# Designing a minibinder for a TlpA family reductase

The target is a TlpA family protein disulfide reductase from Rhodanobacter: MTNRTGSGWLNGTQWSDRPRDVALMKCRVRWLVGMAVLLGVSMGNAFASETKVDLSVRTSGGHVFKVDAQRGHWIIINYWATWCEACRDEMPMLAAFAASHPSVRMIGLTYENIAPAALRQFLAAHPTGYPVARVSEDKLPRALKPTYFGIHALPLTYVITPDGVVAKRWVGELDRTKLQALVGKRHN

The starting binder has 65 residues: MKPKFTEKQVKEFRDRFKKFLEEVGLDFPDEDDGDKKFSVIIEDDNGNPHEFKLSFEELRDFLKQ

Co-folded model of the target and the binder:
């Protein structure tokens, strides 16, 4: 039988007709079973929904940013990458928001395999005014993981309450009005 | 010019993306955000990432199928 499926899908990414289907089916089934079990246990743990997130990362500026040190402030965690056009398009707005809202604590988490020097060079050309850190997914708490089912989306913005709880997860480009609305409610 | 993905691959991508949106628990963008953009990164069976650039309007249409 000819390998029409292996080479015939026409210059995008190579897909095999067997490993992809099996891997995806196994991944889905394992995930769905895990979700059902977690949901059953989570019904008994609904009161732990107040789970406070914690993350400690070293920024490109050499300082350590700790999420639990920001209690009392709204926290914005922005997942982004240097190759992400929508991420770059929103960066000037994020920088302006950070400058005008010093009581809101912001951090950019660079979600890509990028060398530290290349990231520093990018940030010199695209200053943020808020800290930026490279992150690997294995260092992230569950509540802040950006990838599921082999998929993630950028930009991805987490809004954390002053109590340390995830209030919102927003996918995609933001404008100032949307961002302002996301952080205003808990402080009256 | 040939398409990059088969109809089966597009359906598989859509199904995985719907599950991703359910898991993350996103607020769905409203009509005022229709021209806002994002990138979706999907790993194939070999672990290679593929980027898809979408507007919110395109996402809404994609999810209706």
């Amino acid at each position: 039988m000819t390998n029409r499926t292996g080479s015939g899908w026409l210059n995008g990414t190579q897909w095999s007709d067997r490993p992809r289907d099996v891997a995806l089916m196994k991944c889905r089934v394992r995930w769905l079973v895990g979700m059902a079990v977690l949901l059953g246990v989570s019904m008994g743990n609904a009161f732990a929904s107040e789970t406070k997130v914690d993350l400690s990362v070293r920024t490109s500026g050499g300082h350590v940013f700790k999420v639990d040190a920001q209690r009392g402030h709204w926290i914005i965690i922005n997942y982004w990458a240097t190759w992400c056009e929508a991420c770059r398009d929103e960066m000037p707005m994020l920088a302006a928001f950070a400058a005008s809202h010093p009581s809101v604590r912001m951090i950019g988490l660079t979600y890509e395999n990028i060398a530290p020097a290349a990231l520093r060079q990018f940030l010199a050309a695209h200053p943020t005014g808020y800290p930026v850190a490279r992150v690997s997914e294995d260092k992230l708490p569950r509540a802040l993981k950006p990838t599921y089912f082999g998929i993630h989306a950028l930009p991805l913005t987490y809004v954390i309450t002053p109590d340390g709880v995830v209030a919102k997860r927003w996918v995609g480009e933001l404008d100032r009005t949307k961002l302002q609305a996301l952080v205003g409610k808990r402080h009256n | 010019m040939k398409p990059k993905f088969t109809e089966k691959q597009v359906k598989e991508f859509r199904d995985r993306f719907k599950k991703f949106l359910e898991e993350v628990g996103l607020d769905f963008p409203d009509e005022d955000d229709g021209d806002k953009k994002f990138s979706v990164i999907i790993e194939d069976d070999n672990g290679n990432p593929h980027e898809f650039k979408l507007s919110f309007e395109e996402l809404r249409d994609f999810l209706k199928q």

The site includes the target's Tyr148, Phe149 and Ile151, which meet the binder's first helix, and Arg169 to Val171, which meet the following loop. The binder's first strand forms backbone hydrogen bonds with target Gly150, His152, Leu154 and Glu173, while its second lies beside target Trp83 and Glu85.

All structures and binding effects here are predicted by computation, not measured in a laboratory. Each step makes one or more swaps in the parent, the best design so far.

## The first helix and the N-terminus

Following p.Pro3Tyr, the target is predicted to be bound worse than by the parent. Neither residue makes lasting contact from this N-terminal loop. The pose changes, but the contacts offer no explanation.

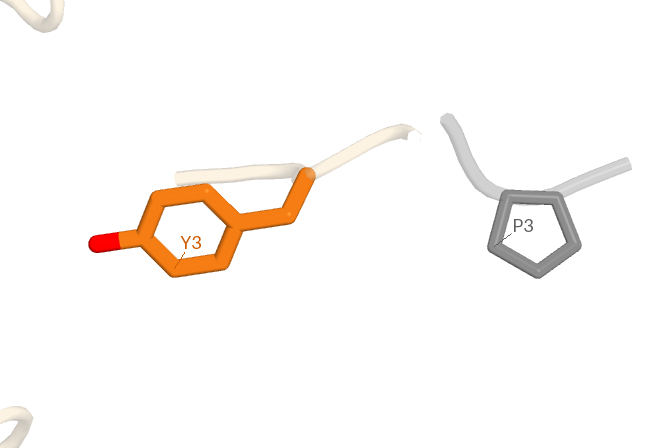
The p.Pro3Tyr swap, with no target residue near enough to draw; close-ups show old side chains in gray, new ones in orange and target residues in blue. Dashes in these pictures mark polar contacts in a single prediction; some don't hold up in repeat predictions, and the text doesn't count them.

Benchmarked against the parent, p.Lys2Glu/p.Phe20Leu/p.Lys37Arg ranks far lower for predicted binding. No reliable pose emerges. Binder Lys2 had no stable contact, Lys37 hydrogen-bonded through its backbone to target Glu173, and Phe20 rested against target Tyr148, Ile151, His152 and Ala153. Leucine may underfill that space, though the swaps cannot be separated.

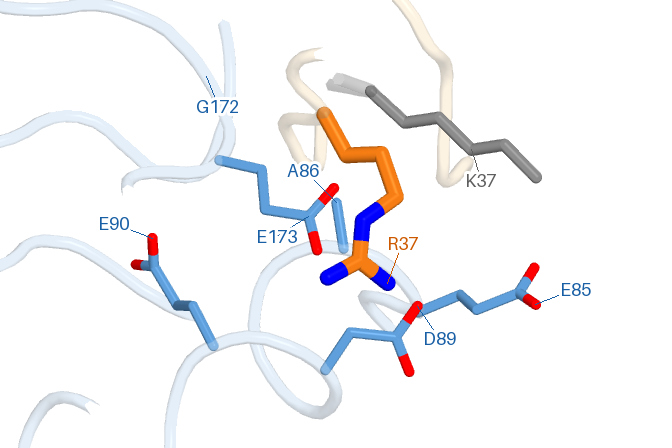
The p.Lys37Arg swap overlaid on the parent's pose, near target Glu85, Asp89 and Glu173.

Under p.Lys4Glu/p.Glu12Asp/p.Ile42His, computed affinity moves downward. Binder positions 4 and 12 stay off the target. In the first strand, Ile42 lay against target Ile151, which the more polar histidine only grazes, so hydrophobic contact may be the missing ingredient.

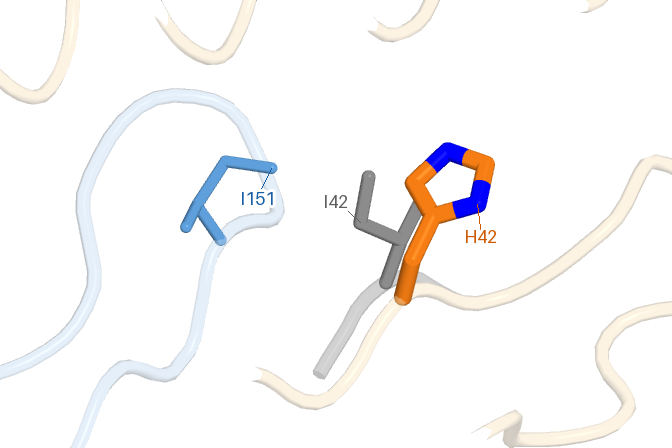
The p.Ile42His swap beside target Ile151.

Following p.Lys2Ile/p.Phe5Leu/p.Arg16Ala, predicted binding is much weaker, and the pose is uncertain. Of these binder residues, only Arg16 engaged the target, touching Ile151 and hydrogen-bonding to the Phe149 backbone. Alanine's methyl group cannot supply that bond.

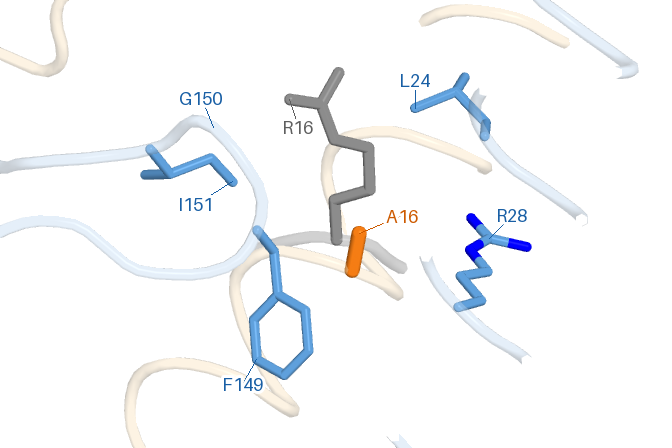
The p.Arg16Ala swap overlaid on the parent's pose, near target Phe149, Gly150 and Ile151.

Against the parent, p.Lys8Asn/p.Gln9Lys/p.Arg16Ile ranks lower for modelled binding. Binder positions 8 and 9 remain out of contact. Ile16 lacks a side-chain donor and merely brushes target Met25, Phe149 and Ile151, while binder Phe20 loses target His152 and Ala153. The helix appears less well seated.

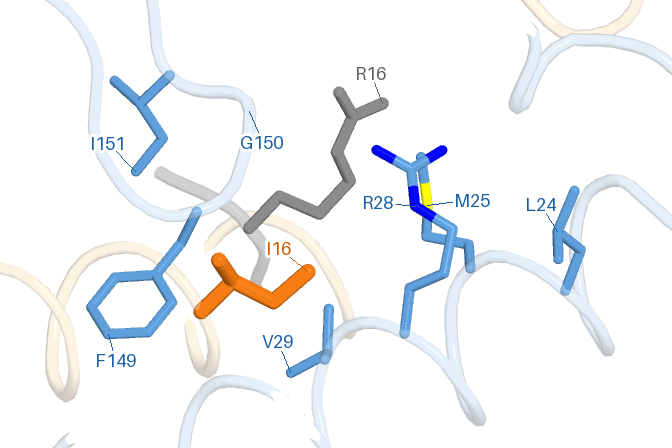
The p.Arg16Ile swap near target Met25, Phe149 and Ile151.

Under p.Phe20Tyr, predicted affinity rises, and this variant becomes the parent. The ring keeps its contacts with target Tyr148, Ile151, His152 and Ala153, and the added hydroxyl hydrogen-bonds to the Ala153 backbone. The gain plausibly comes from adding a polar anchor without sacrificing aromatic packing.

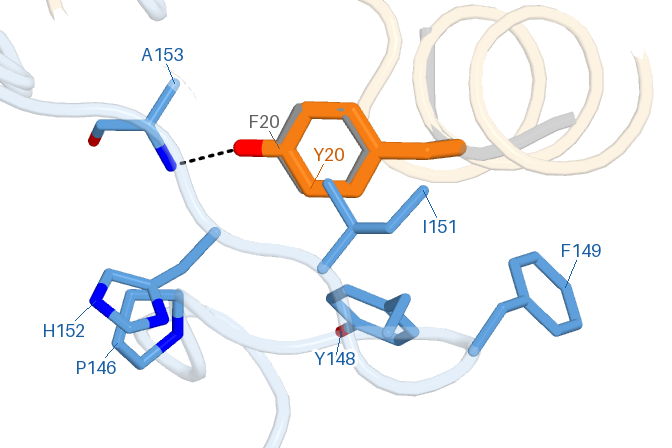
The p.Phe20Tyr swap among target Tyr148, Ile151, His152 and Ala153.

## The connecting loop and the strands

Following p.Leu26Ile/p.Asp33Pro/p.Phe52Leu, the target is expected to be held less tightly. Binder position 26 still meets target Val171. Proline, however, gives up Asp33's contact with target Trp170 and salt bridge to Lys178, and Leu52 loses the contact with target Trp9. Binder Lys36 also trades its salt bridge from target Asp175 to Glu173. Any of these could contribute.

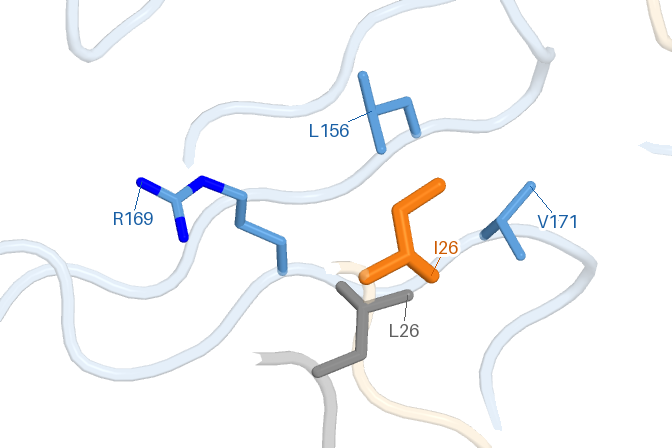
The p.Leu26Ile swap near target Leu156, Arg169 and Val171.

Compared with the parent, p.Glu7Leu/p.Arg16Gln/p.Asp27Asn ranks far lower for computed binding. Binder position 7 remains free. Gln16 loses the hydrogen bond to target Phe149, and Asn27 loses backbone pairing with target Arg169. Glutamine can donate hydrogen bonds, but it is shorter than arginine and uncharged, so polarity alone may not suffice.

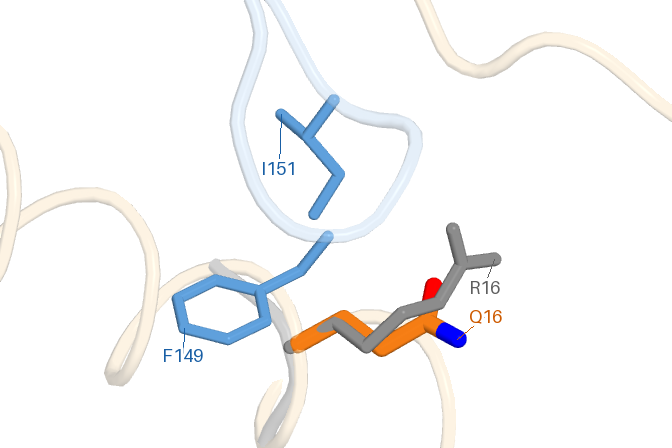
The p.Arg16Gln swap beside target Phe149 and Ile151.

Under p.Glu51Arg, modelled affinity moves upward, giving a new parent. Both side chains lie against target Trp83 from the second strand, and binder Ser39 now touches it too. Arginine's flat, positive guanidinium may suit the electron-rich indole better than a carboxylate does.

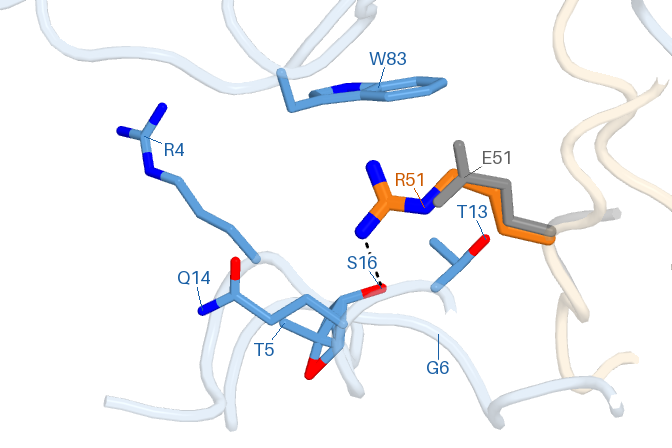
The p.Glu51Arg swap near target Trp83 and Gln14.

Following p.Asp32Ala/p.Phe38Leu/p.Ile41Val, the target is predicted to be bound better, and all three swaps are kept. Binder position 32 stays out of contact, and Leu38 only skims target Val171 and Gly172, where phenylalanine packed. Val41 retains contact with target Trp83 and backbone pairing with His152. Smaller side chains may let the binder settle differently, as Val24 gains a backbone hydrogen bond to target Arg169, but no swap can be credited alone.

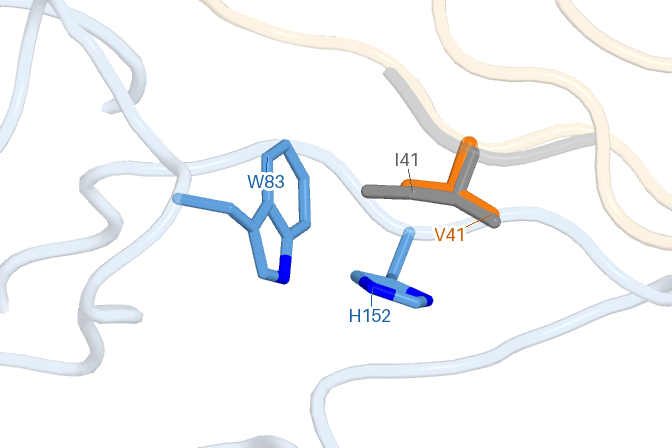
The p.Ile41Val swap beside target Trp83 and His152.

Benchmarked against the parent, p.Leu26Ile/p.Ser39Tyr/p.Leu54Asp ranks far lower for predicted binding. Binder Ile26 adds contact with target Arg169, and Tyr39 with Cys84. But Asp54, replacing a leucine without lasting contact, sits near the equally negative target Glu85, and binder Tyr20 loses its hydrogen bond to target Ala153. Repulsion and added bulk are both plausible causes.

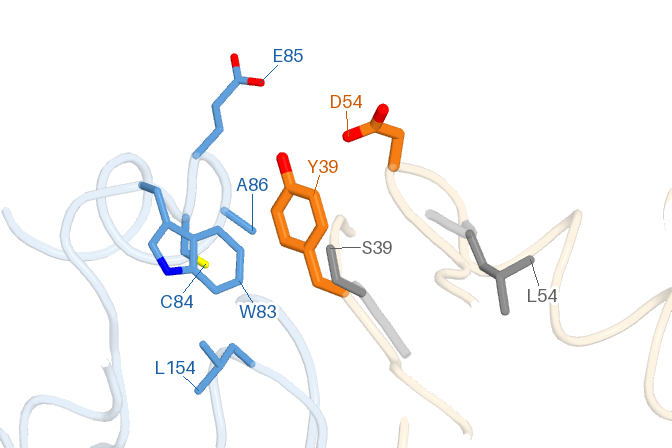
The p.Ser39Tyr/p.Leu54Asp swaps near target Trp83, Cys84 and Glu85.

## The helices and their neighbours

Under p.Phe13His/p.Phe62Trp/p.Gln65Ser, expected affinity falls. None of the old residues held onto the target. Now binder Trp62 meets target Trp15, while His13 and Ser65 graze target Ile151 and Arg18, respectively. These added contacts do not explain the decline.

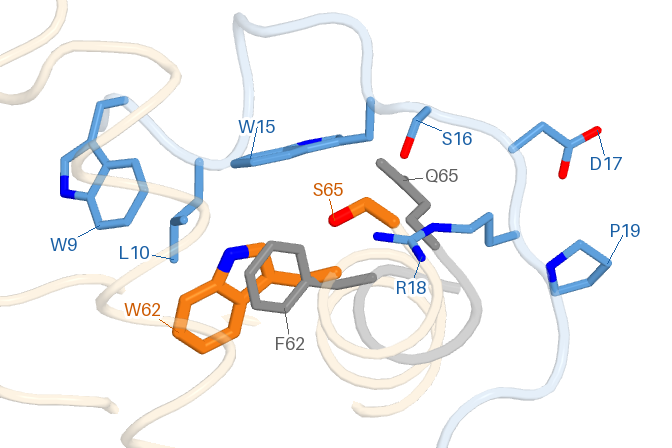
The p.Gln65Ser/p.Phe62Trp swaps near target Trp9, Trp15 and Arg18.

Following p.Val10Ile/p.Arg16Met/p.Arg51Tyr, predicted binding is weaker than the parent's. Binder position 10 makes no lasting contact, and Tyr51 keeps target Trp83 but drops the positive charge. Met16 rests on target Ile151 without the hydrogen bond to Phe149, suggesting that length alone cannot replace arginine.

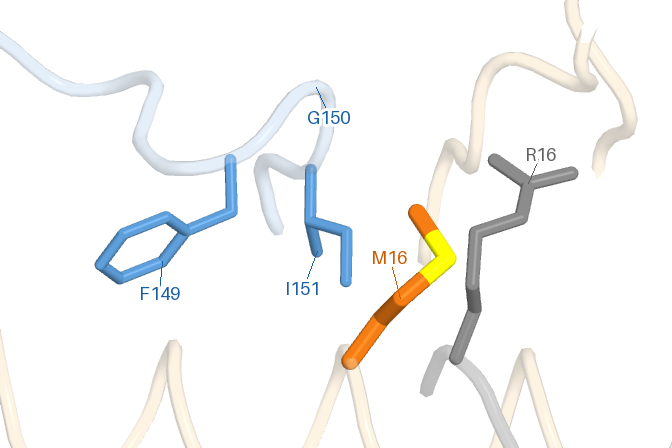
The p.Arg16Met swap near target Phe149, Gly150 and Ile151.

Against the parent, p.Val10Ile/p.Arg16Gly/p.Gln65Asn ranks far lower for modelled binding. Binder positions 10 and 65 stay off the target. Gly16 abandons target Phe149 and scarcely reaches Ile151; glycine also tends to destabilize helices.

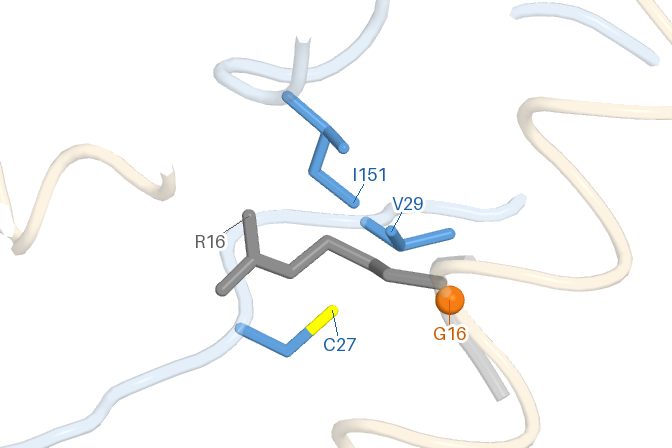
The p.Arg16Gly swap near target Cys27, Val29 and Ile151.

Under p.Phe17Met/p.Val24Gln/p.Ser39Thr, computed affinity moves upward, and the swaps are kept. Binder Met17 touches target Ile151 more lightly than phenylalanine did. The longer Gln24 adds target Phe149 to its contacts with Tyr148 and Arg169. Thr39, a good strand former, preserves contact with target Trp83 and pairing with Leu154. Binder Asp27 gains backbone pairing with target Val171, so a better-seated loop may contribute.

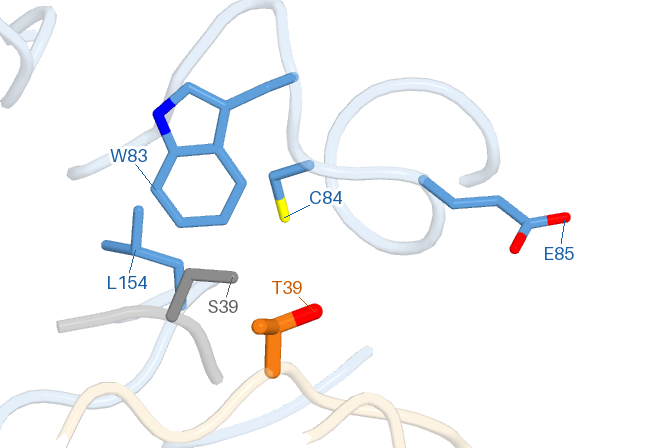
The p.Ser39Thr swap near target Trp83, Cys84, Glu85 and Leu154.

## What the target wants

The last variant is the best overall, with a confidently modelled interface and far better predicted binding than the start: MKPKFTEKQVKEFRDRMKKYLEEQGLDFPDEADGDKKLTVVIEDDNGNPHRFKLSFEELRDFLKQ

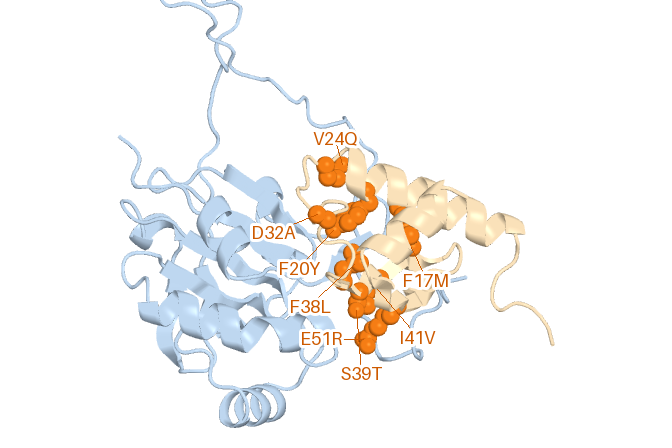
The final complex, with the target pale blue, the binder pale orange and side chains changed from the start as orange spheres.

The predictions favor tyrosine at binder position 20, packing near target Ile151 and bonding to Ala153, and arginine at 51, against target Trp83. Only these two gains come from isolated swaps. They also favor Arg16, bonded to the target Phe149 backbone: every replacement fares worse, although always alongside other swaps.

In the binder's first strand, the favored designs keep backbone pairing at 37, 39, 41 and 43, with compact side chains at 39 and 41 and a hydrophobic one at 42. In the loop, Gln24 reaches target Tyr148 and Phe149, Leu26 covers Val171, and Asp27 pairs with Arg169 and Val171. Binder Lys36 and Lys53 complement target Asp175 and Glu85.

Combined swaps tentatively argue against a smaller residue at binder position 20, bulk at 39 and negative charge at 54. Extra peripheral contacts do not guarantee better predicted binding.